# Mutations in an antibody Fv designed against a LysR substrate binding domain

The target is a LysR substrate binding domain-containing protein from Micrococcales.

Target sequence: MPRDLVIVSHAAPDLAAFVVAGADIAPDLRLRTLDGAAVTEIVDRSGTAVLSIALPELLEAPGEPARLLPATTDGPVWWTEAWAPWGPSGDVGVRVARAFADAIGGRCVVEDGS

Starting Fv, numbered sequentially along each chain: VH: QVQLQQPGTDLVKPGASVKLSCKASGYTLPSYKMHWVKQRPGQGLEWIGNIYSLAGKTNQNEKFKNKATLTVDKSSSTAYMHLSSLTSEDSAVYYCAINQEKREYWGQGTTLTVSS VL: DIVMTQSQKFMSTSVGDRVSVTCKASQNVNKNLAWYQQKPGQSPKALIYSASSRASGVPDRFTGSGSGTDFTLTISDVQSEDLTEYFCEQDYSRPVTFGGGTKLEIK

Predicted starting complex, target first:
């Protein structure tokens, strides 16, 4: 099973921002899309997918996910699922996901507690 | 220590439905992503799908879209898999699994027998 | 779906030998491949992640190699407890898919 994670945010995610947020973490990160853009991959110099990102989903009734955000509002929440391989390449992917979440004022929850 | 508790066996009749449970304990995160896996005797493993406990969001293998419904009850820390319109092909061991603290944990599996 | 093929369902070996279990993906999965061990009556146990990284507590006689479509689990100095079943798994693309398994048996 991969390392699963989710990014919760009030701001709509911009996929280009993953690469920008990752620029200080690893060189030559780039985007690659699969399944008619249903999945976006962050790939390293060698072509290894360090992070895979599903299409963001807007939760109109956000419930428990909204409680992860520093919020004074009950507004809609974006739910962005992602997954990373285990090992060093996936460690890069998780760091990129965390940097992206920080950049948009969101929260990244990694299911393995790292 | 993370533990996933599943009932050992369940016996059901063809055409019925069943709700398999997986109770999670010992985890330290506010949420988990529960995976469900099917194994028929002498067969490989099949990924059924997963459910994110935080929002009840699911991802399912298209093969199981009309067979399995995944739910979670956060108050009891229990994930459920509802299997409908049971046939002998649904007789299998069903595992639940999660990742926690850089480790992968599996339940011991529920052996489902669909008896004609 | 990405089909994972383990061409040998059974392999005979002896304690102390070196044995290699192979797995082939129907399309590129980069290094997003895991190896699992399953003993009779038990749940699967992860051995190798990311094609070559040993999971915690896994002895160093287990090594994984390969990338793309061709992968190998090698067991050096086979122990009696290693005579069980091994599965590969790709976690590159959904749905997650498993190989059919390879059972190591005493020669």
């Amino acid at each position: 099973m991969p390392r699963d994670l989710v990014i919760v945010s009030h701001a709509a995610p911009d996929l280009a921002a993953f690469v920008v947020a990752g620029a200080d973490i690893a060189p030559d990160l780039r985007l690659r899309t699969l399944d008619g853009a249903a999945v976006t991959e962050i790939v390293d110099r060698s072509g290894t997918a360090v992070l895979s990102i599903a299409l963001p989903e807007l939760l109109e009734a956000p419930g428990e996910p909204a409680r992860l955000l520093p919020a004074t509002t009950d507004g809609p929440v974006w739910w962005t699922e992602a997954w990373a391989p285990w090992g060093p390449s996936g460690d890069v992917g998780v760091r990129v996901a965390r940097a992206f979440a920080d950049a948009i004022g969101g929260r990244c929850v990694v299911e393995d507690g790292s | 220590q993370v533990q996933l508790q599943q009932p050992g066996t369940d016996l059901v009749k063809p055409g019925a439905s069943v709700k398999l449970s997986c109770k999670a304990s010992g985890y330290t995160l506010p949420s988990y992503k529960m995976h469900w896996v099917k194994q028929r005797p002498g067969q490989g493993l099949e990924w059924i799908g997963n459910i994110y406990s935080l929002a009840g969001k699911t991802n399912q293998n298209e093969k199981f879209k009309n067979k399995a419904t995944l739910t979670v009850d956060k108050s009891s820390s229990t994930a459920y898999m509802h299997l409908s319109s049971l046939t002998s092909e649904d007789s299998a061991v069903y595992y639940c699994a999660i990742n926690q603290e850089k480790r992968e944990y599996w339940g011991q599996g529920t052996t489902l027998t669909v008896s004609s | 779906d990405i089909v994972m093929t383990q061409s040998q369902k059974f392999m005979s070996t002896s304690v102390g030998d070196r044995v290699s279990v192979t797995c082939k993906a129907s399309q590129n999965v980069n290094k997003n491949l895991a190896w699992y061990q399953q003993k009779p009556g038990q749940s699967p146990k992860a051995l190798i992640y990311s094609a070559s990284s040993r999971a915690s507590g896994v002895p160093d006689r287990f090594t994984g190699s390969g990338s793309g479509t061709d992968f190998t689990l090698t067991i050096s100095d086979v122990q009696s407890e290693d005579l069980t079943e091994y599965f590969c798994e790709q976690d590159y693309s959904r749905p997650v898919t498993f190989g059919g398994g390879t059972k190591l048996e005493i020669k």

All structures and outcomes described here are computed predictions, and none has been confirmed by experiment.

## 1. VH Y52F and VL D91S

Once VH Y52F and VL D91S are adopted, the Fv is predicted to bind about as before. Without its hydroxyl, the VH ring keeps target V6 and W79 but exchanges E111 for the hydrophobic L68 and V109. The shorter VL S91 loses target M1, retains P2 and adds a backbone hydrogen bond to W83. Gains and losses may cancel, and the starting Fv remains the current lead.

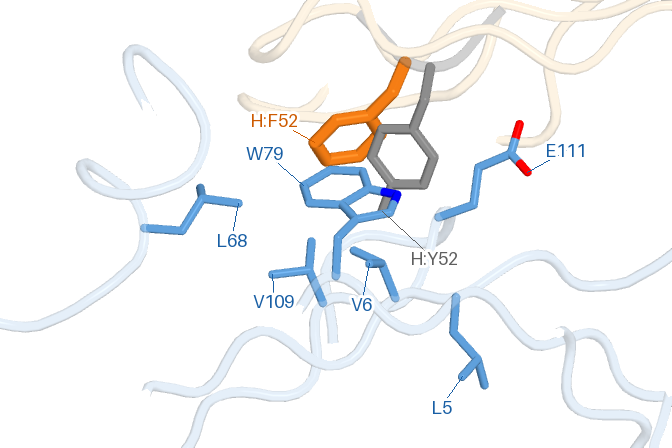
VH Y52F near target V6, L68, W79 and V109, with the old side chain in gray, the new one in orange and target residues in blue. The close-ups each come from a single predicted structure, whose polar contacts are dashed; the description keeps to bonds found in a majority of the models.

## 2. VH E101M and VL Y92S

When VH E101M and VL Y92S are introduced, predicted binding is essentially unchanged. VH 101 bonds to target D112 from backbone to backbone, which methionine does as readily as glutamate. VL S92 gives up the tyrosine's packing against target E41 but preserves the hydrogen bond. Neither mutation is kept.

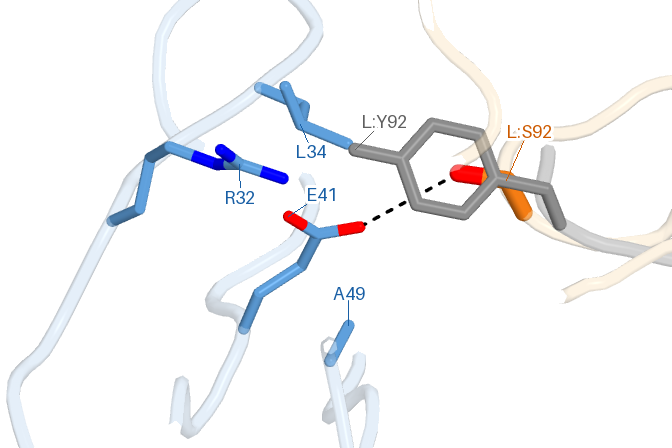
VL Y92S beside target L34 and E41.

## 3. VL N32R and Y92M

With VL N32R and Y92M, predicted binding gets far better. VL N32 only grazes target P85, whereas the longer arginine lies against A84 and P85 and hydrogen-bonds to S52. VL M92 loses the hydrogen bond to target E41 but reaches the hydrophobic L34 and bonds through its backbone to W83. Nearby, VL N30 engages target G47 and A49. The wider VL footprint plausibly explains the gain, although the two mutations cannot be credited separately. This design becomes the current lead.

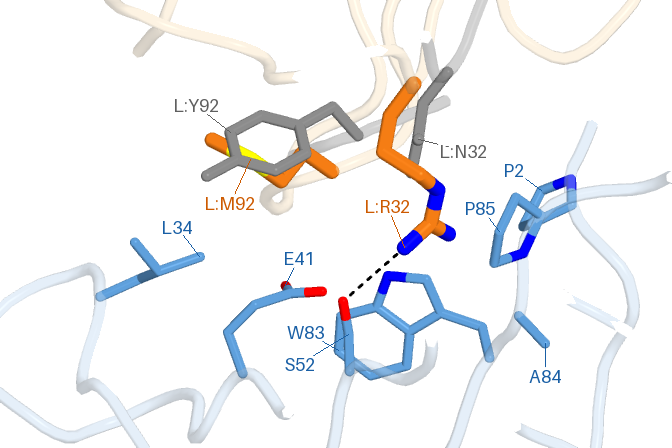
VL N32R and Y92M among target L34, E41, S52, W83, A84 and P85.

## 4. VL Y49L and D91M

Once VL Y49L and D91M are in place, the Fv is expected to bind more loosely than the current lead. Leucine still meets target W86, though without an aromatic ring. VL M91 adds contact with target M1 and W86 but loses the backbone bond to W83, and its neighbour M92 leaves target L34. The extra hydrophobic contact apparently fails to compensate, and both mutations are dropped.

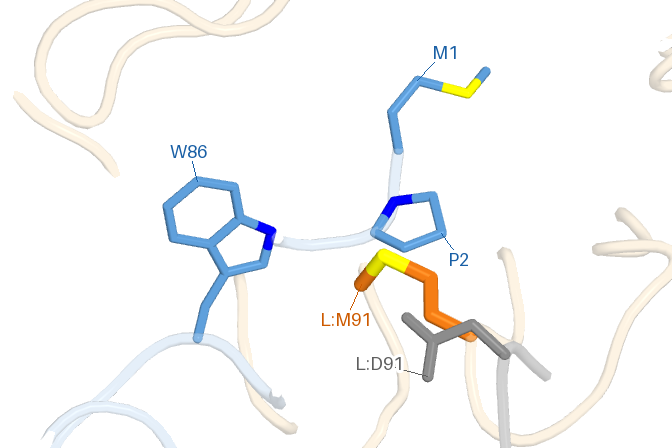
VL D91M with target M1, P2 and W86.

## 5. VH Q100L and E104A

When VH Q100L and E104A enter the current lead, modelled binding is greatly weakened. VH Q100 lies just at the edge of target E111 and D112, and leucine presses a nonpolar group against the acidic D112. Alanine at VH 104 loses the glutamate's contact with M1, the target's N-terminal residue. Either change could be costly, and neither is retained.

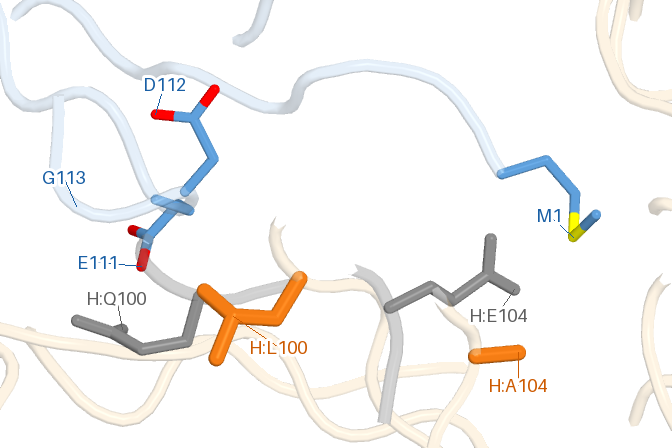
VH Q100L and E104A near target M1, E111 and D112.

## 6. VH Q100E and VL S50R

For VH Q100E with VL S50R, predicted binding gets far worse. The previously neutral VH 100 now places a negative charge near target D4 and E111. VL R50 loses the serine's hydrogen bond to the backbone of target W86 and hardly meets the surface. The Fv shifts on the target, perhaps through repulsion or the arginine's bulk, and the pair is discarded.

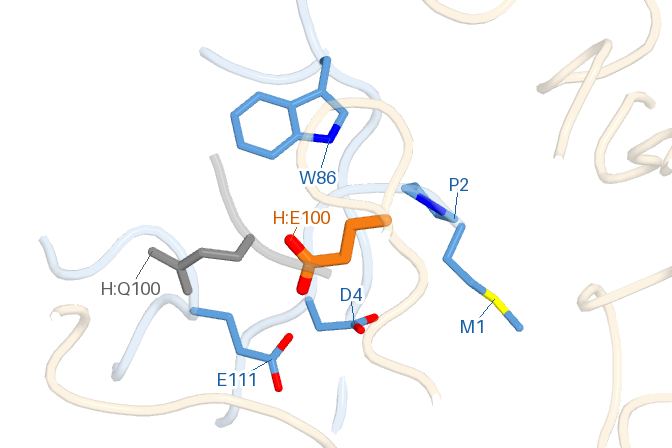
VH Q100E near target D4 and E111, with the old binder laid onto the new pose.

## 7. VH K57S and E104A

Once VH K57S and E104A are made, the Fv is predicted to bind far more loosely. In the current lead, VH K57 forms a salt bridge with target E57 and rests against L59 and W79, while VH E104 touches target M1. Both replacements remove charge and reach, but the variant cannot be placed reliably, so its contacts are unknown. E104A is shared with design 5, which casts suspicion on it without isolating it. The current lead stands.

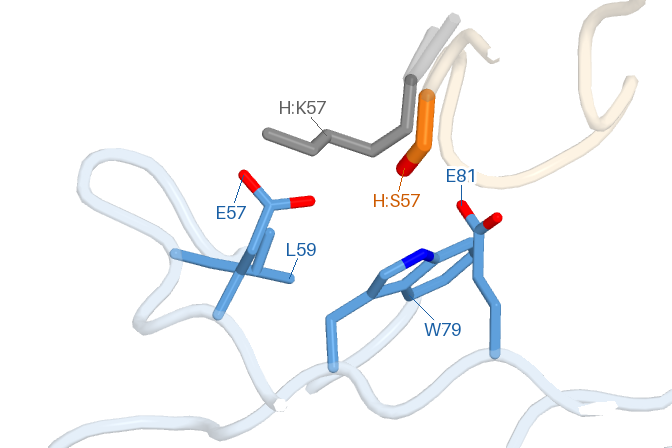
VH K57S near target E57, L59 and W79, with the variant laid onto the earlier design's pose.

## 8. VH Y32K and VL K31G

When VH Y32K and VL K31G are introduced, predicted binding improves. VH K32 keeps the tyrosine's backbone bond to target E111 and adds a side-chain bond to that residue's backbone; a positive charge should also suit this acidic stretch. VL K31 has no lasting contact, and glycine only brushes target G47. VH N99 also gains a hydrogen bond to the backbone of target D4. Either mutation may contribute, and both pass into the current lead.

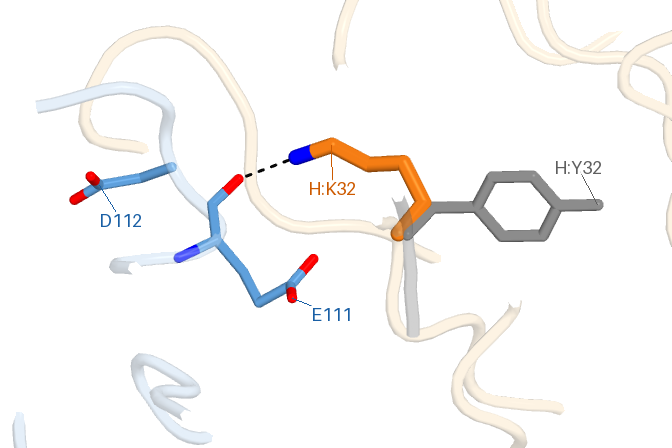
VH Y32K beside target E111 and D112.

## 9. VH R103L and VL E89R

With VH R103L and VL E89R, modelled binding gets much worse. VH 103 skims target W86 both before and after. VL E89, however, hydrogen-bonds to the backbone of target M1, and arginine loses that bond. Reversing the charge beside a presumably positive N-terminus is the likelier cause, and the design is set aside.

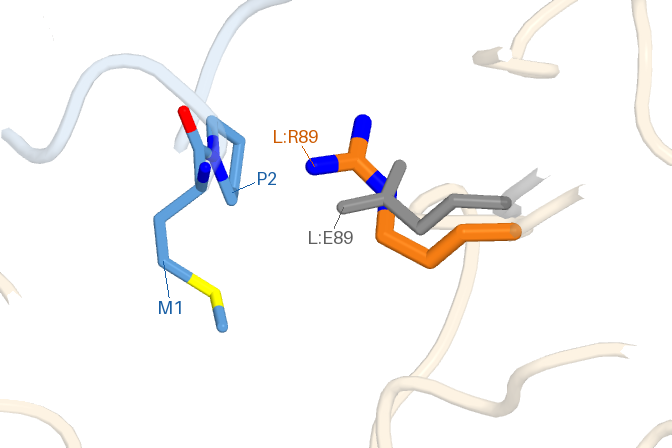
VL E89R next to target M1 and P2.

## 10. VH L54Y and VL D91E

Once VH L54Y and VL D91E are adopted, the Fv is expected to bind far more loosely. VH L54 nestles among target E64, P65, L68 and W79, of which the larger tyrosine retains only L68. VL E91 preserves the aspartate's contacts with target P2 and W83 and adds M1. The contacts therefore point toward a poor fit at VH 54, though they do not prove it. Neither mutation is carried forward.

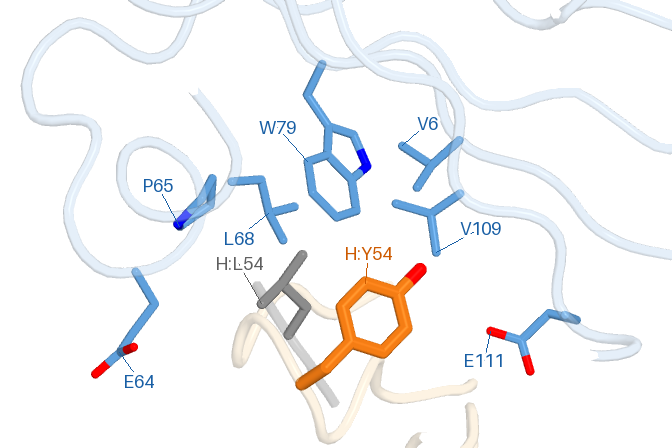
VH L54Y among target E64, P65, L68 and W79.

## 11. VH N59Q and VL S93Y

When VH N59Q and VL S93Y are introduced, predicted binding is sharply weakened. The longer VH amide still hydrogen-bonds to target E81. VL Y93 replaces the serine's hydrogen bond to target D35 with packing against L34 and D35. Several VH contacts with target E111 also disappear, so the added bulk may unsettle the fit, although the local changes explain little. The current lead is retained.

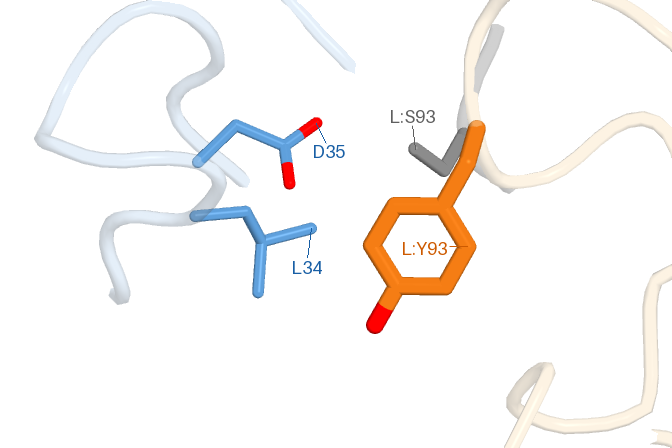
VL S93Y beside target L34 and D35.

## 12. VH N99L and K102T

For VH N99L with K102T, computed binding gets far worse. VH N99 hydrogen-bonds to the backbone of target P2 and D4 and touches W86, E111 and D112. Leucine cannot form these bonds and keeps only W86, while VH T102 moves from target S114 to W86. Leaving backbone groups without a polar partner is a plausible cost, and both mutations are dropped.

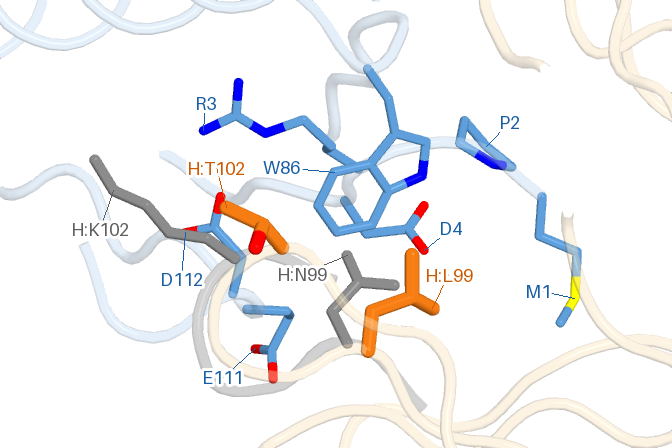
VH N99L and K102T near target P2, D4, W86, E111 and D112.

## 13. VL Y49M and D91R

Once VL Y49M and D91R are made, the Fv is predicted to bind much more loosely. The complex rearranges, with VL M49 meeting target M1 instead of W86. VL R91 loses the aspartate's contacts with target P2 and W83 and finds no stable partner. A long, positive side chain may be hard to accommodate near the target's N-terminus. The current lead is unchanged.

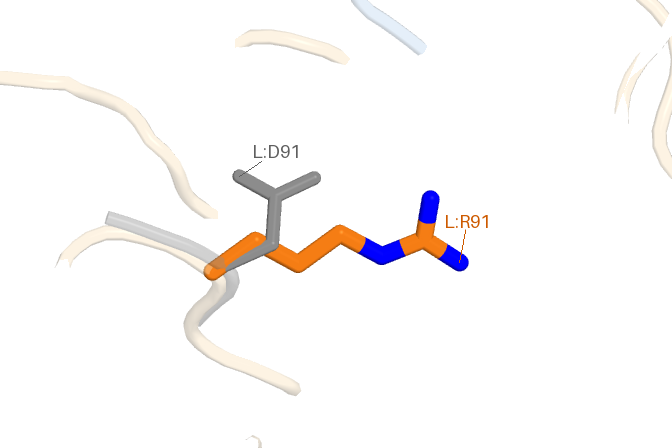
VL D91R, with the old binder laid onto the new pose and no target residue close enough to be drawn.

## 14. VH L54Y and VL Y49K

When VH L54Y is introduced with VL Y49K, modelled binding is greatly weakened. This time VH Y54 keeps target E64, P65 and W79 but loses L68. VL K49 still touches target W86, though a charged chain replaces the aromatic ring. As in design 10, VH Y52 loses its bond to the backbone of target L5, suggesting that tyrosine at VH 54 disturbs the loop. The pair is discarded.

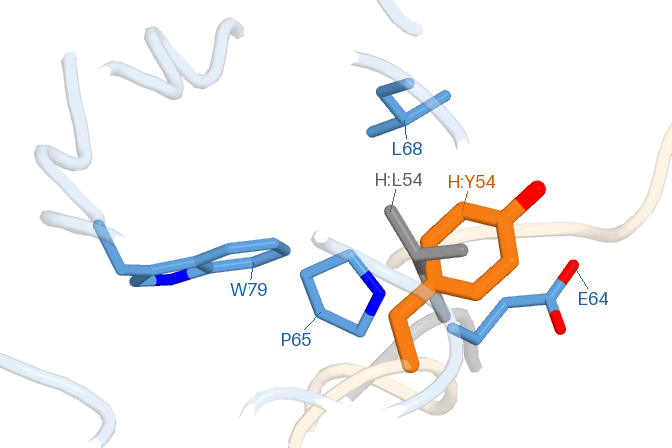
VH L54Y with target E64, P65, L68 and W79.

## 15. VH N99D and VL S93D

With VH N99D and VL S93D, predicted binding gets better. VH D99 keeps the hydrogen bond to the backbone of target D4 but loses the one to P2. VL D93 exchanges the bond to target D35 for contact with L34. Each aspartate lies near a like charge, target D4 and D35 respectively, so the local contacts do not readily explain the gain. New contacts from VH V37 and E104 to target M1 may help. Both mutations join the current lead.

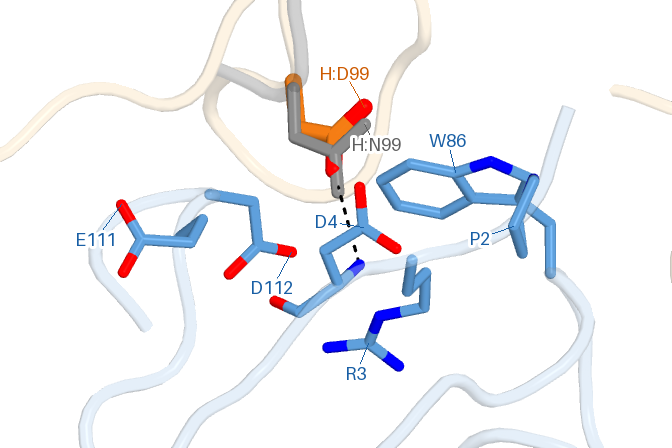
VH N99D near target P2, D4, W86 and D112.

## What the predictions favor

Design 15 is the best overall, with a confidently modelled interface and far better predicted binding than the starting Fv. It carries VH Y32K and N99D, and VL K31G, N32R, Y92M and S93D.

Its sequence is: VH: QVQLQQPGTDLVKPGASVKLSCKASGYTLPSKKMHWVKQRPGQGLEWIGNIYSLAGKTNQNEKFKNKATLTVDKSSSTAYMHLSSLTSEDSAVYYCAIDQEKREYWGQGTTLTVSS VL: DIVMTQSQKFMSTSVGDRVSVTCKASQNVNGRLAWYQQKPGQSPKALIYSASSRASGVPDRFTGSGSGTDFTLTISDVQSEDLTEYFCEQDMDRPVTFGGGTKLEIK

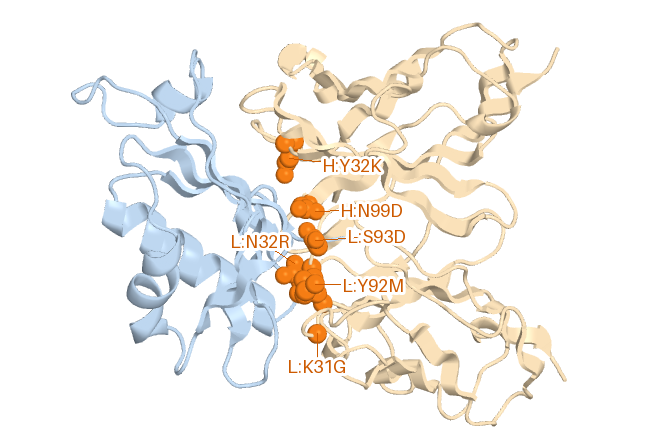
The final complex, with the target in pale blue, the binder in pale orange and side chains that differ from the start as orange spheres.

Because mutations come in pairs, preferences at single positions remain inferences. The predictions favor enclosing target M1 with VH H35, V37 and W106, while VH E104, VL Y36 and VL E89 hydrogen-bond to its backbone. Target D4, E57 and E81 are met by the basic VH K33, VH K57 and VL R94, and the backbone of target D4 by a small polar residue at VH 99.

The hydrophobic patch around target W79 suits an aromatic ring at VH 52 and leucine at VH 54, while target W86 is best served by VL Y49. The largest predicted gain pairs arginine at VL 32, reaching target S52, A84 and P85, with methionine at VL 92, against target L34.

The predictions argue against arginine at VL 89 or 91, side chains larger than aspartate at VL 91, tyrosine at VH 54 or VL 93, leucine at VH 99, and replacing VH Q100 or E104. Nearby like charges are not always penalized, so they are best judged together with the hydrogen bonds and packing around them.